A minibinder for ribosomal protein uL18

A surface that mixes charged groups with exposed hydrocarbon sets a binder two tasks at once: to cover the nonpolar patches, and to leave each nearby polar group with a partner or with access to water. The target here, large ribosomal subunit protein uL18 from Buchnera aphidicola subsp. Acyrthosiphon pisum, presents such a surface, a set of strands bordered by loops and helices and studded with arginine and lysine. Every structure and binding outcome described here is a computational prediction, with no measurement behind it.

The target sequence is: MIFSNKNKIISRIRRSMKTRCKIKKLGAIRLVVHRTSRHMYAQIISSKEAKVLVFASTLERKINCSLKYTGNKEAAAKIGKIIAERALSKGISHVSFDRSGFKYHGRVQVLAESAREVGLKF

The starting design, a minibinder of 66 residues, is: QQESDEELIEAAKELAQFQFDIFREFGGNVSYLYDVIDLMKEVGPDIIFAQSVIKLVKEIIKRVEQ

Folding the sequences together gives this model.
Amino acid sequence: MIFSNKNKIISRIRRSMKTRCKIKKLGAIRLVVHRTSRHMYAQIISSKEAKVLVFASTLERKINCSLKYTGNKEAAAKIGKIIAERALSKGISHVSFDRSGFKYHGRVQVLAESAREVGLKF
Amino acid sequence: QQESDEELIEAAKELAQFQFDIFREFGGNVSYLYDVIDLMKEVGPDIIFAQSVIKLVKEIIKRVEQ
Repeated sequence: MIFSNKNKIISRIRRSMKTRCKIKKLGAIRLVVHRTSRHMYAQIISSKEAKVLVFASTLERKINCSLKYTGNKEAAAKIGKIIAERALSKGISHVSFDRSGFKYHGRVQVLAESAREVGLKF
Repeated sequence: QQESDEELIEAAKELAQFQFDIFREFGGNVSYLYDVIDLMKEVGPDIIFAQSVIKLVKEIIKRVEQ
């Protein structure tokens, strides 16, 4: 019998380590994503400055109010659009994508593709 | 509604752990954790979620700085 949430967390951490080894080679500015069953989060962080440069989440009032559901692909697309718009407005156009151990499908993929569609390069 | 609050607290724990993992990747630079707190104050419209993340991150800072 597989352990429930603890094993899922451990597996995600292991996948996160593998992804970060790949992305370390690509650059110091990363678009990092995290999801829960109900919400989506995206951050652009600078490894050089150890800072969060841009953030977007379905928990923000302005974003939450415009969504029927916060845990679906539509919400992920909106977060991808918003994080890219905020990044471009701050002069950040090139990032490395860090999926934080989540598989590149579903909400994570939709977020990434929406961000690319707006103009964020990765 | 009360289950929604518990789910927000659980999501806050997951985000705080995620931020702690990044903090360690940055060599334990506590300024990153203060940035997370400031961000939660600015963009967290859900008082329960934002307050929960802030509380957890402050606990991490306290443990790291003794």

Each variant is made from the incumbent, the best design so far, and compared with it. Substitutions always refer to the binder.

The first variant is Ile22Glu + Asp46Arg, which changes the first helix and the loop between the second and third helices. The starting design cannot be placed reliably on the target, so neither old residue has contacts that can be assigned. Predicted affinity falls. The variant has no dependable placement either, which leaves no structural way to tell whether the added charge or the reversed one is responsible.

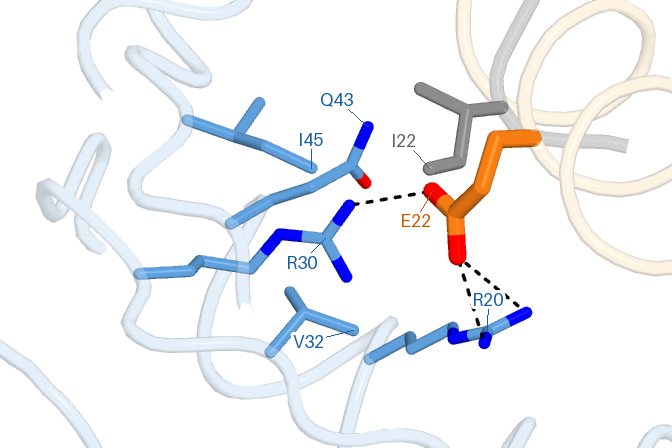
Ile22Glu is shown with the old side chain in gray, the new one in orange, and target residues Arg20, Arg30, Val32, Gln43 and Ile45 in blue. These views use one predicted model apiece and draw its polar contacts as dashes; the discussion ignores those that don't recur across predictions.

Glu14Leu replaces an acid in the first helix, whose partners are likewise unknown, with an aliphatic side chain. Predicted affinity stays about the same, and the starting design remains the incumbent. Extra hydrocarbon at this position is not enough to define a binding mode.

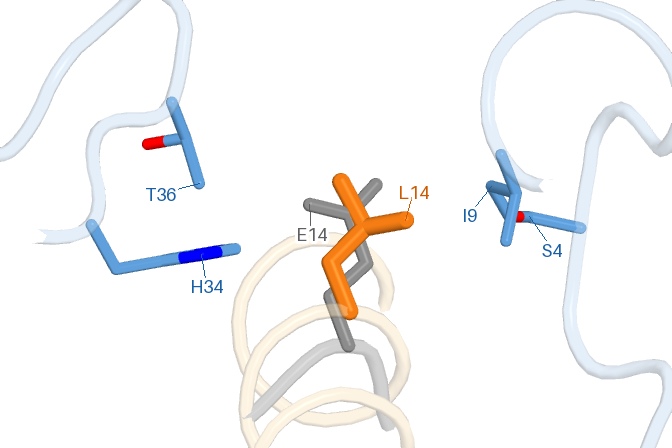
Glu14Leu is shown with target residues Ser4, Ile9, His34 and Thr36.

Glu14Phe puts an aromatic ring in place of the same glutamate. Again predicted affinity holds roughly level, and the substitution is not kept. Because the binder's position is still uncertain, neither replacement says much about what residue 14 would need in a formed interface.

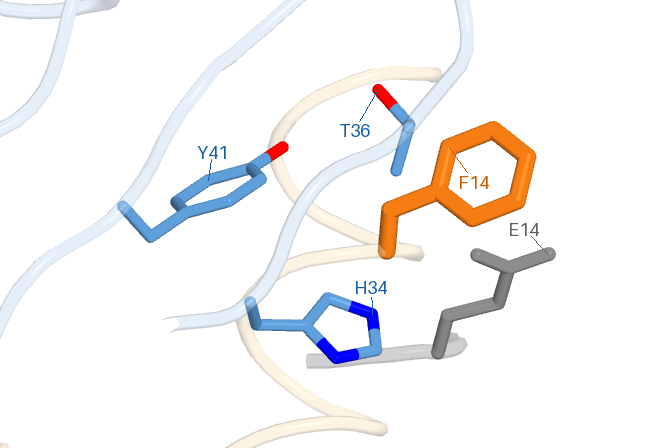
Glu14Phe appears beside target residues His34, Thr36 and Tyr41.

Glu7Ala + Ala11Arg + Glu25Leu + Phe26Leu alters the first helix along its length, still with no reliable contacts for the old residues. The result is a fall in predicted affinity, and the binding mode remains unresolved. Removing two acids and adding an arginine may be unfavorable near so basic a target, but that is an inference from charge alone.

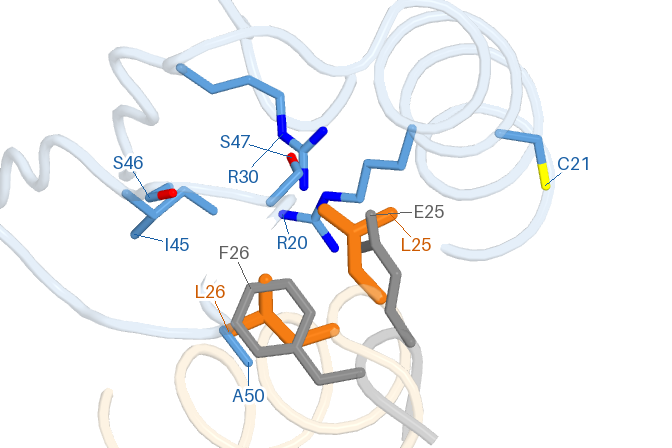
Phe26Leu and Glu25Leu are drawn with target residues including Arg20, Arg30, Ile45, Ser47 and Ala50.

Glu3Phe exchanges a glutamate in the binder's N-terminal loop, also without assignable partners, for an aromatic residue. Predicted affinity rises sharply, and this variant becomes the incumbent. The complex now has a defined geometry, in which Phe3 rests against target His39 and Thr70. A phenyl ring can lie on an imidazole and a threonine methyl group without the cost of stripping water from a carboxylate, so it probably anchors the binder between these two target loops. As the only change, it can be credited with the gain.

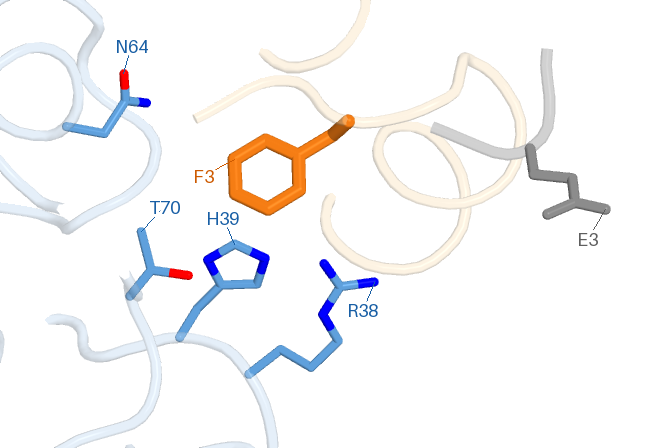
Glu3Phe is shown with target Arg38, His39, Asn64 and Thr70, with the old binder superimposed on the new pose.

Ile22Thr + Phe26His + Asp35Ser spans the first two helices. In the incumbent, Ile22 only grazes target Arg20, Gln43 and Ile45, Phe26 lies against target Ile45, Ser47 and Ala50, and Asp35 brushes target Ala50, Lys51 and Val52. With the three together, predicted affinity rises, and all are carried forward.

Thr22 stays marginal, while His26 keeps contact with target Ile45 and hydrogen-bonds to Arg30. Ser35 sits against target Lys51 and bonds to the backbone of Val52, and binder Tyr32 gains a main-chain hydrogen bond with target Ala50. A small hydroxyl side chain may let the second helix settle closer to this strand, offsetting the loss of binder Glu25's salt bridge to target Arg30 and of binder Leu39's contact with target Phe55. The individual contributions cannot be separated.

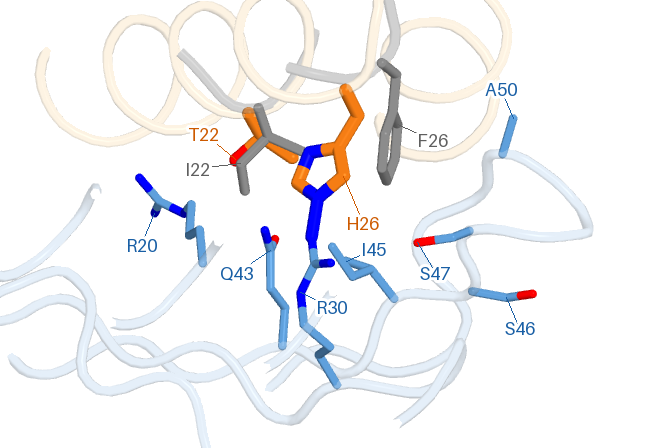
Phe26His and Ile22Thr appear with target residues including Arg20, Arg30, Gln43, Ile45 and Ser47.

In Phe3Pro + Phe20Tyr + Ser31Arg + Gly44Asp, two of the replaced residues touch the target, Phe3 at His39 and Ser31 at Ala50. Phe20 in the first helix and Gly44 in the loop after the second have no lasting partners. Predicted affinity falls steeply. Pro3 only skims target Asn64, Arg31 and Asp44 just reach target Ala50 and Arg61 respectively, and Tyr20 remains unengaged. Given the effect of introducing Phe3, losing its ring is the likeliest cause, though the other substitutions may contribute.

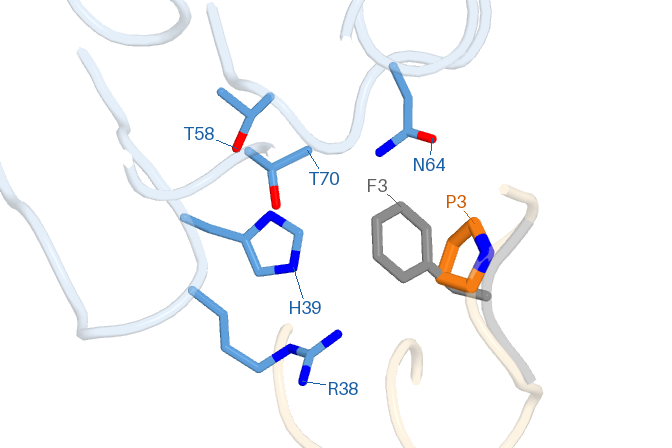
Phe3Pro is drawn with target Arg38, His39, Thr58, Asn64 and Thr70.

Leu39Ile + Gly44Asp pairs the same replacement of the unengaged glycine with a change in the second helix, where Leu39 touches target Val52. This time predicted affinity rises, giving a new incumbent. Ile39 reaches both Val52 and Phe55 of the target, while Asp44 forms a main-chain hydrogen bond with target Arg61 and leans on Lys62. Binder Val43 also picks up target Phe55 and Glu60. Better coverage of the nonpolar strand surface and a better seated loop are both plausible reasons. The result also suggests that Asp44 is not the main liability in the preceding variant.

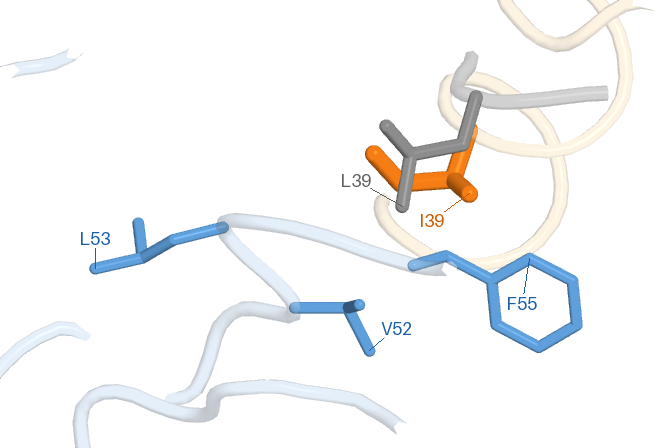
Leu39Ile is shown beside target Val52, Leu53 and Phe55.

Glu14Asp + Thr22Ile shortens an acid that rests on target Thr36 and restores isoleucine where threonine lightly touches target Gln43 and Ile45. Predicted affinity rises, and both substitutions are retained. Asp14 hydrogen-bonds to target His34, perhaps because the shorter chain holds its carboxylate at a suitable distance from the imidazole. Ile22 makes only glancing contacts, now including target Arg20 and Val32, and binder Phe49 gains contact with target Tyr41. Some packing is lost elsewhere along the first helix, and either substitution could account for the net gain.

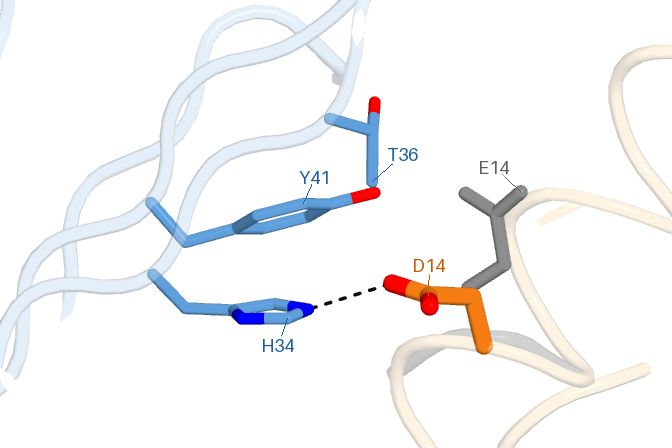
Glu14Asp appears with target His34, Thr36 and Tyr41.

Gln17Arg places a positive charge at a first-helix position that has no persistent contact with the target. Predicted affinity is essentially unchanged, so the incumbent stands. The arginine finds no steady partner either, as would be expected of a side chain left mostly in solvent.

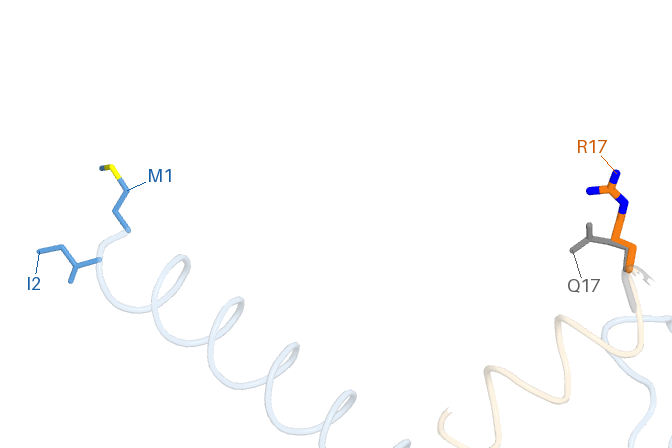
Gln17Arg is drawn with target Met1 and Ile2.

Gln17Asp + His26Leu + Ser31Arg + Ile47Gly changes that position along with three others. In the incumbent, His26 now touches and hydrogen-bonds to target Ser47, Ser31 bonds to the backbone of target Ala50, and the loop residue Ile47 grazes target Arg61. The combination brings a rise in predicted affinity and takes over as incumbent.

Leu26 still lies against target Ser47, without the hydrogen bond. Arg31 bonds to the backbone of target Glu49 and runs alongside Lys51, whereas Asp17 and Gly47 make little or no contact. Binder Asp44 adds contacts with target Glu60 and Arg61, and binder Ile39 extends to target Val54. Glycine may give the loop freedom to adjust, and arginine's reach may suit the target's Glu49 loop, but neither effect is tested alone.

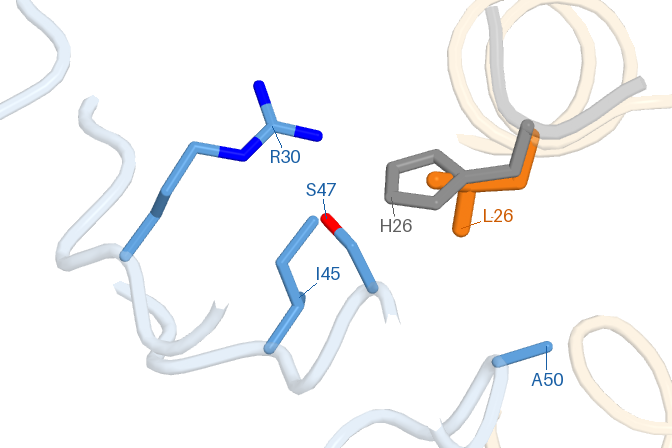
His26Leu is shown with target Arg30, Ile45, Ser47 and Ala50.

Asp44Pro + Phe49Leu involves the loop and the third helix. Asp44 lies against target Glu60 and Arg61, holding the latter by a salt bridge and a hydrogen bond to its backbone, while Phe49 covers target Tyr41 and Leu59. Here predicted affinity falls. Pro44 touches only target Lys62, and Leu49 keeps target Leu59 but loses Tyr41. Proline has neither a charge nor an amide hydrogen, and leucine offers less flat surface than a ring, so both changes may carry a cost.

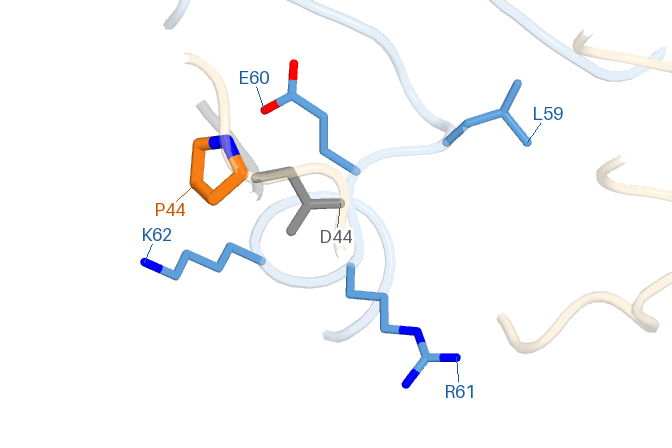
Asp44Pro appears beside target Leu59, Glu60, Arg61 and Lys62.

The next variant is Phe3Ile + Ile22Met + Leu26Ala. In the incumbent, Phe3 sits among target Arg38, His39, Leu59 and Thr70, Ile22 brushes target Val32, Gln43 and Ile45, and Leu26 touches target Ser47. Predicted affinity falls with this set. Ile3 gives up the ring's partners for target Asn64, Met22 makes firmer contact with target Val32, and Ala26 scarcely reaches target Ala50. The resemblance to the Pro3 variant suggests that nonpolar character alone is insufficient at position 3, although the other two changes cloud the comparison.

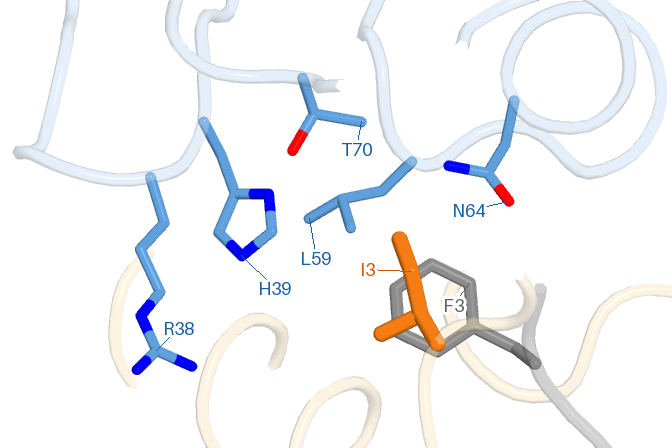
Phe3Ile is drawn with target Arg38, His39, Leu59, Asn64 and Thr70.

Tyr32Ile acts on a second-helix residue that lies along target Ala50, Lys51 and Val52, with a main-chain hydrogen bond to Ala50 and a side-chain one to target Gln43. On its own, it makes predicted affinity fall. Ile32 preserves the packing partners and the main-chain bond but has no hydroxyl to offer target Gln43. That missing bond is the simplest explanation, though contacts also shift elsewhere, with binder Phe3 leaving target His39.

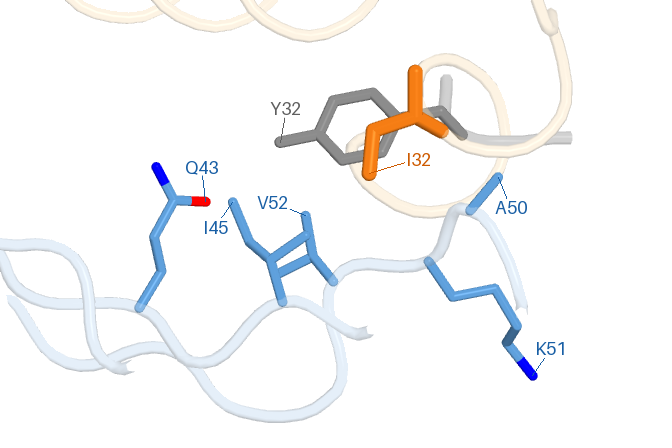
Tyr32Ile is shown with target Gln43, Ile45, Ala50, Lys51 and Val52.

Gln1Tyr + Glu25Trp + Gly47Glu enlarges three side chains. Gln1 hydrogen-bonds with target Asn64, Leu67 and Thr70 and rests on Tyr69, Glu25 forms salt bridges with target Arg20 and Arg30, and Gly47 just reaches target Arg61. A fall in predicted affinity follows. Tyr1 merely touches target Asn64, Trp25 lies on target Arg30 without pairing its charge, and Glu47 remains peripheral while binder Asp44 loses its salt bridge to target Arg61. The added bulk apparently does not repay the polar interactions given up.

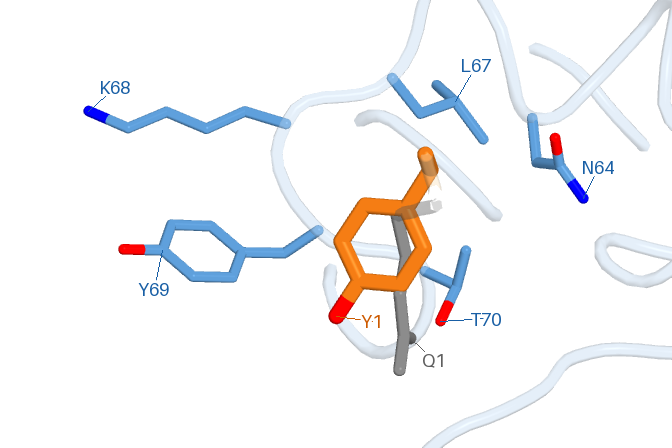
Gln1Tyr appears with target Asn64, Leu67, Lys68, Tyr69 and Thr70.

Gln1His + Gln19Val replaces the same terminal glutamine, with its bonds to target Asn64, Leu67 and Thr70, and a first-helix glutamine that hydrogen-bonds to target Gln43. Predicted affinity falls, and the incumbent is unchanged. Neither new residue keeps a stable contact, and binder Tyr32 loses its packing against target Ala50 and Val52. A valine side chain cannot hydrogen-bond, and histidine may lack the flexible reach of glutamine, so either loss could matter.

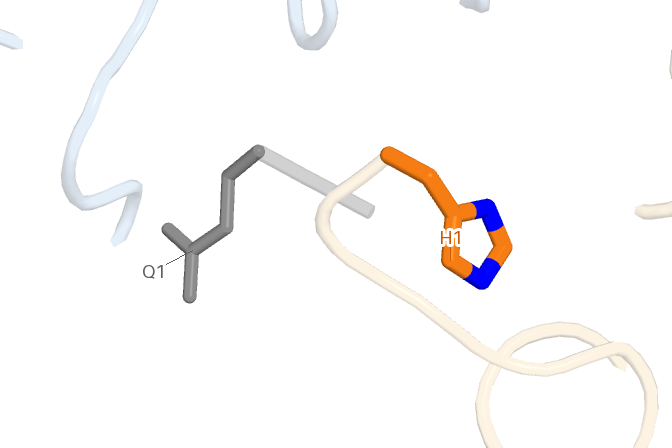
Gln1His is shown with the old binder superimposed on the new pose and no target residue near enough to draw.

The best design of the series is therefore the one produced by Gln17Asp + His26Leu + Ser31Arg + Ile47Gly. Relative to the start it carries Glu3Phe + Glu14Asp + Gln17Asp + Phe26Leu + Ser31Arg + Asp35Ser + Leu39Ile + Gly44Asp + Ile47Gly. Its predicted affinity is far higher, and its interface is modelled with confidence.

Its sequence is: QQFSDEELIEAAKDLADFQFDIFRELGGNVRYLYSVIDIMKEVDPDGIFAQSVIKLVKEIIKRVEQ

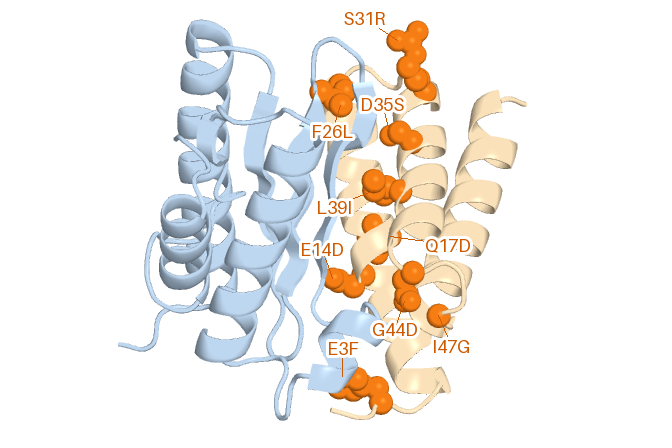
The whole final complex is shown with the target in pale blue, the binder in pale orange, and side chains that differ from the start as orange spheres.

Against this target, the predictions most clearly favor phenylalanine at binder position 3, set among target Arg38, His39, Leu59 and Thr70, and tyrosine at position 32, which combines packing with a hydrogen bond to target Gln43. Each preference is supported by a single substitution. On the less direct evidence of combined changes and modelled contacts, they also favor nonpolar cover for the strands, with Ile39 on target Val52, Val54 and Phe55, and Phe49 on target Tyr41 and Leu59. Binder Leu15, Phe18 and Met40 extend this cover but are never varied.

Around that surface the predictions favor matched polar groups: acids at binder position 25 for target Arg20 and Arg30, at 44 for target Arg61 and at 14 for target His34, glutamines at 1 and 19, and side chains that bond to the target backbone, such as Arg31 and Ser35. Binder position 17 appears tolerant, while 22 and 26 show no clear preference. The changes to avoid, by the same predictions, are trading the rings at positions 3, 32 and 49 for aliphatic side chains, and giving up a salt bridge or the glutamines' hydrogen bonds for a residue that offers mainly bulk.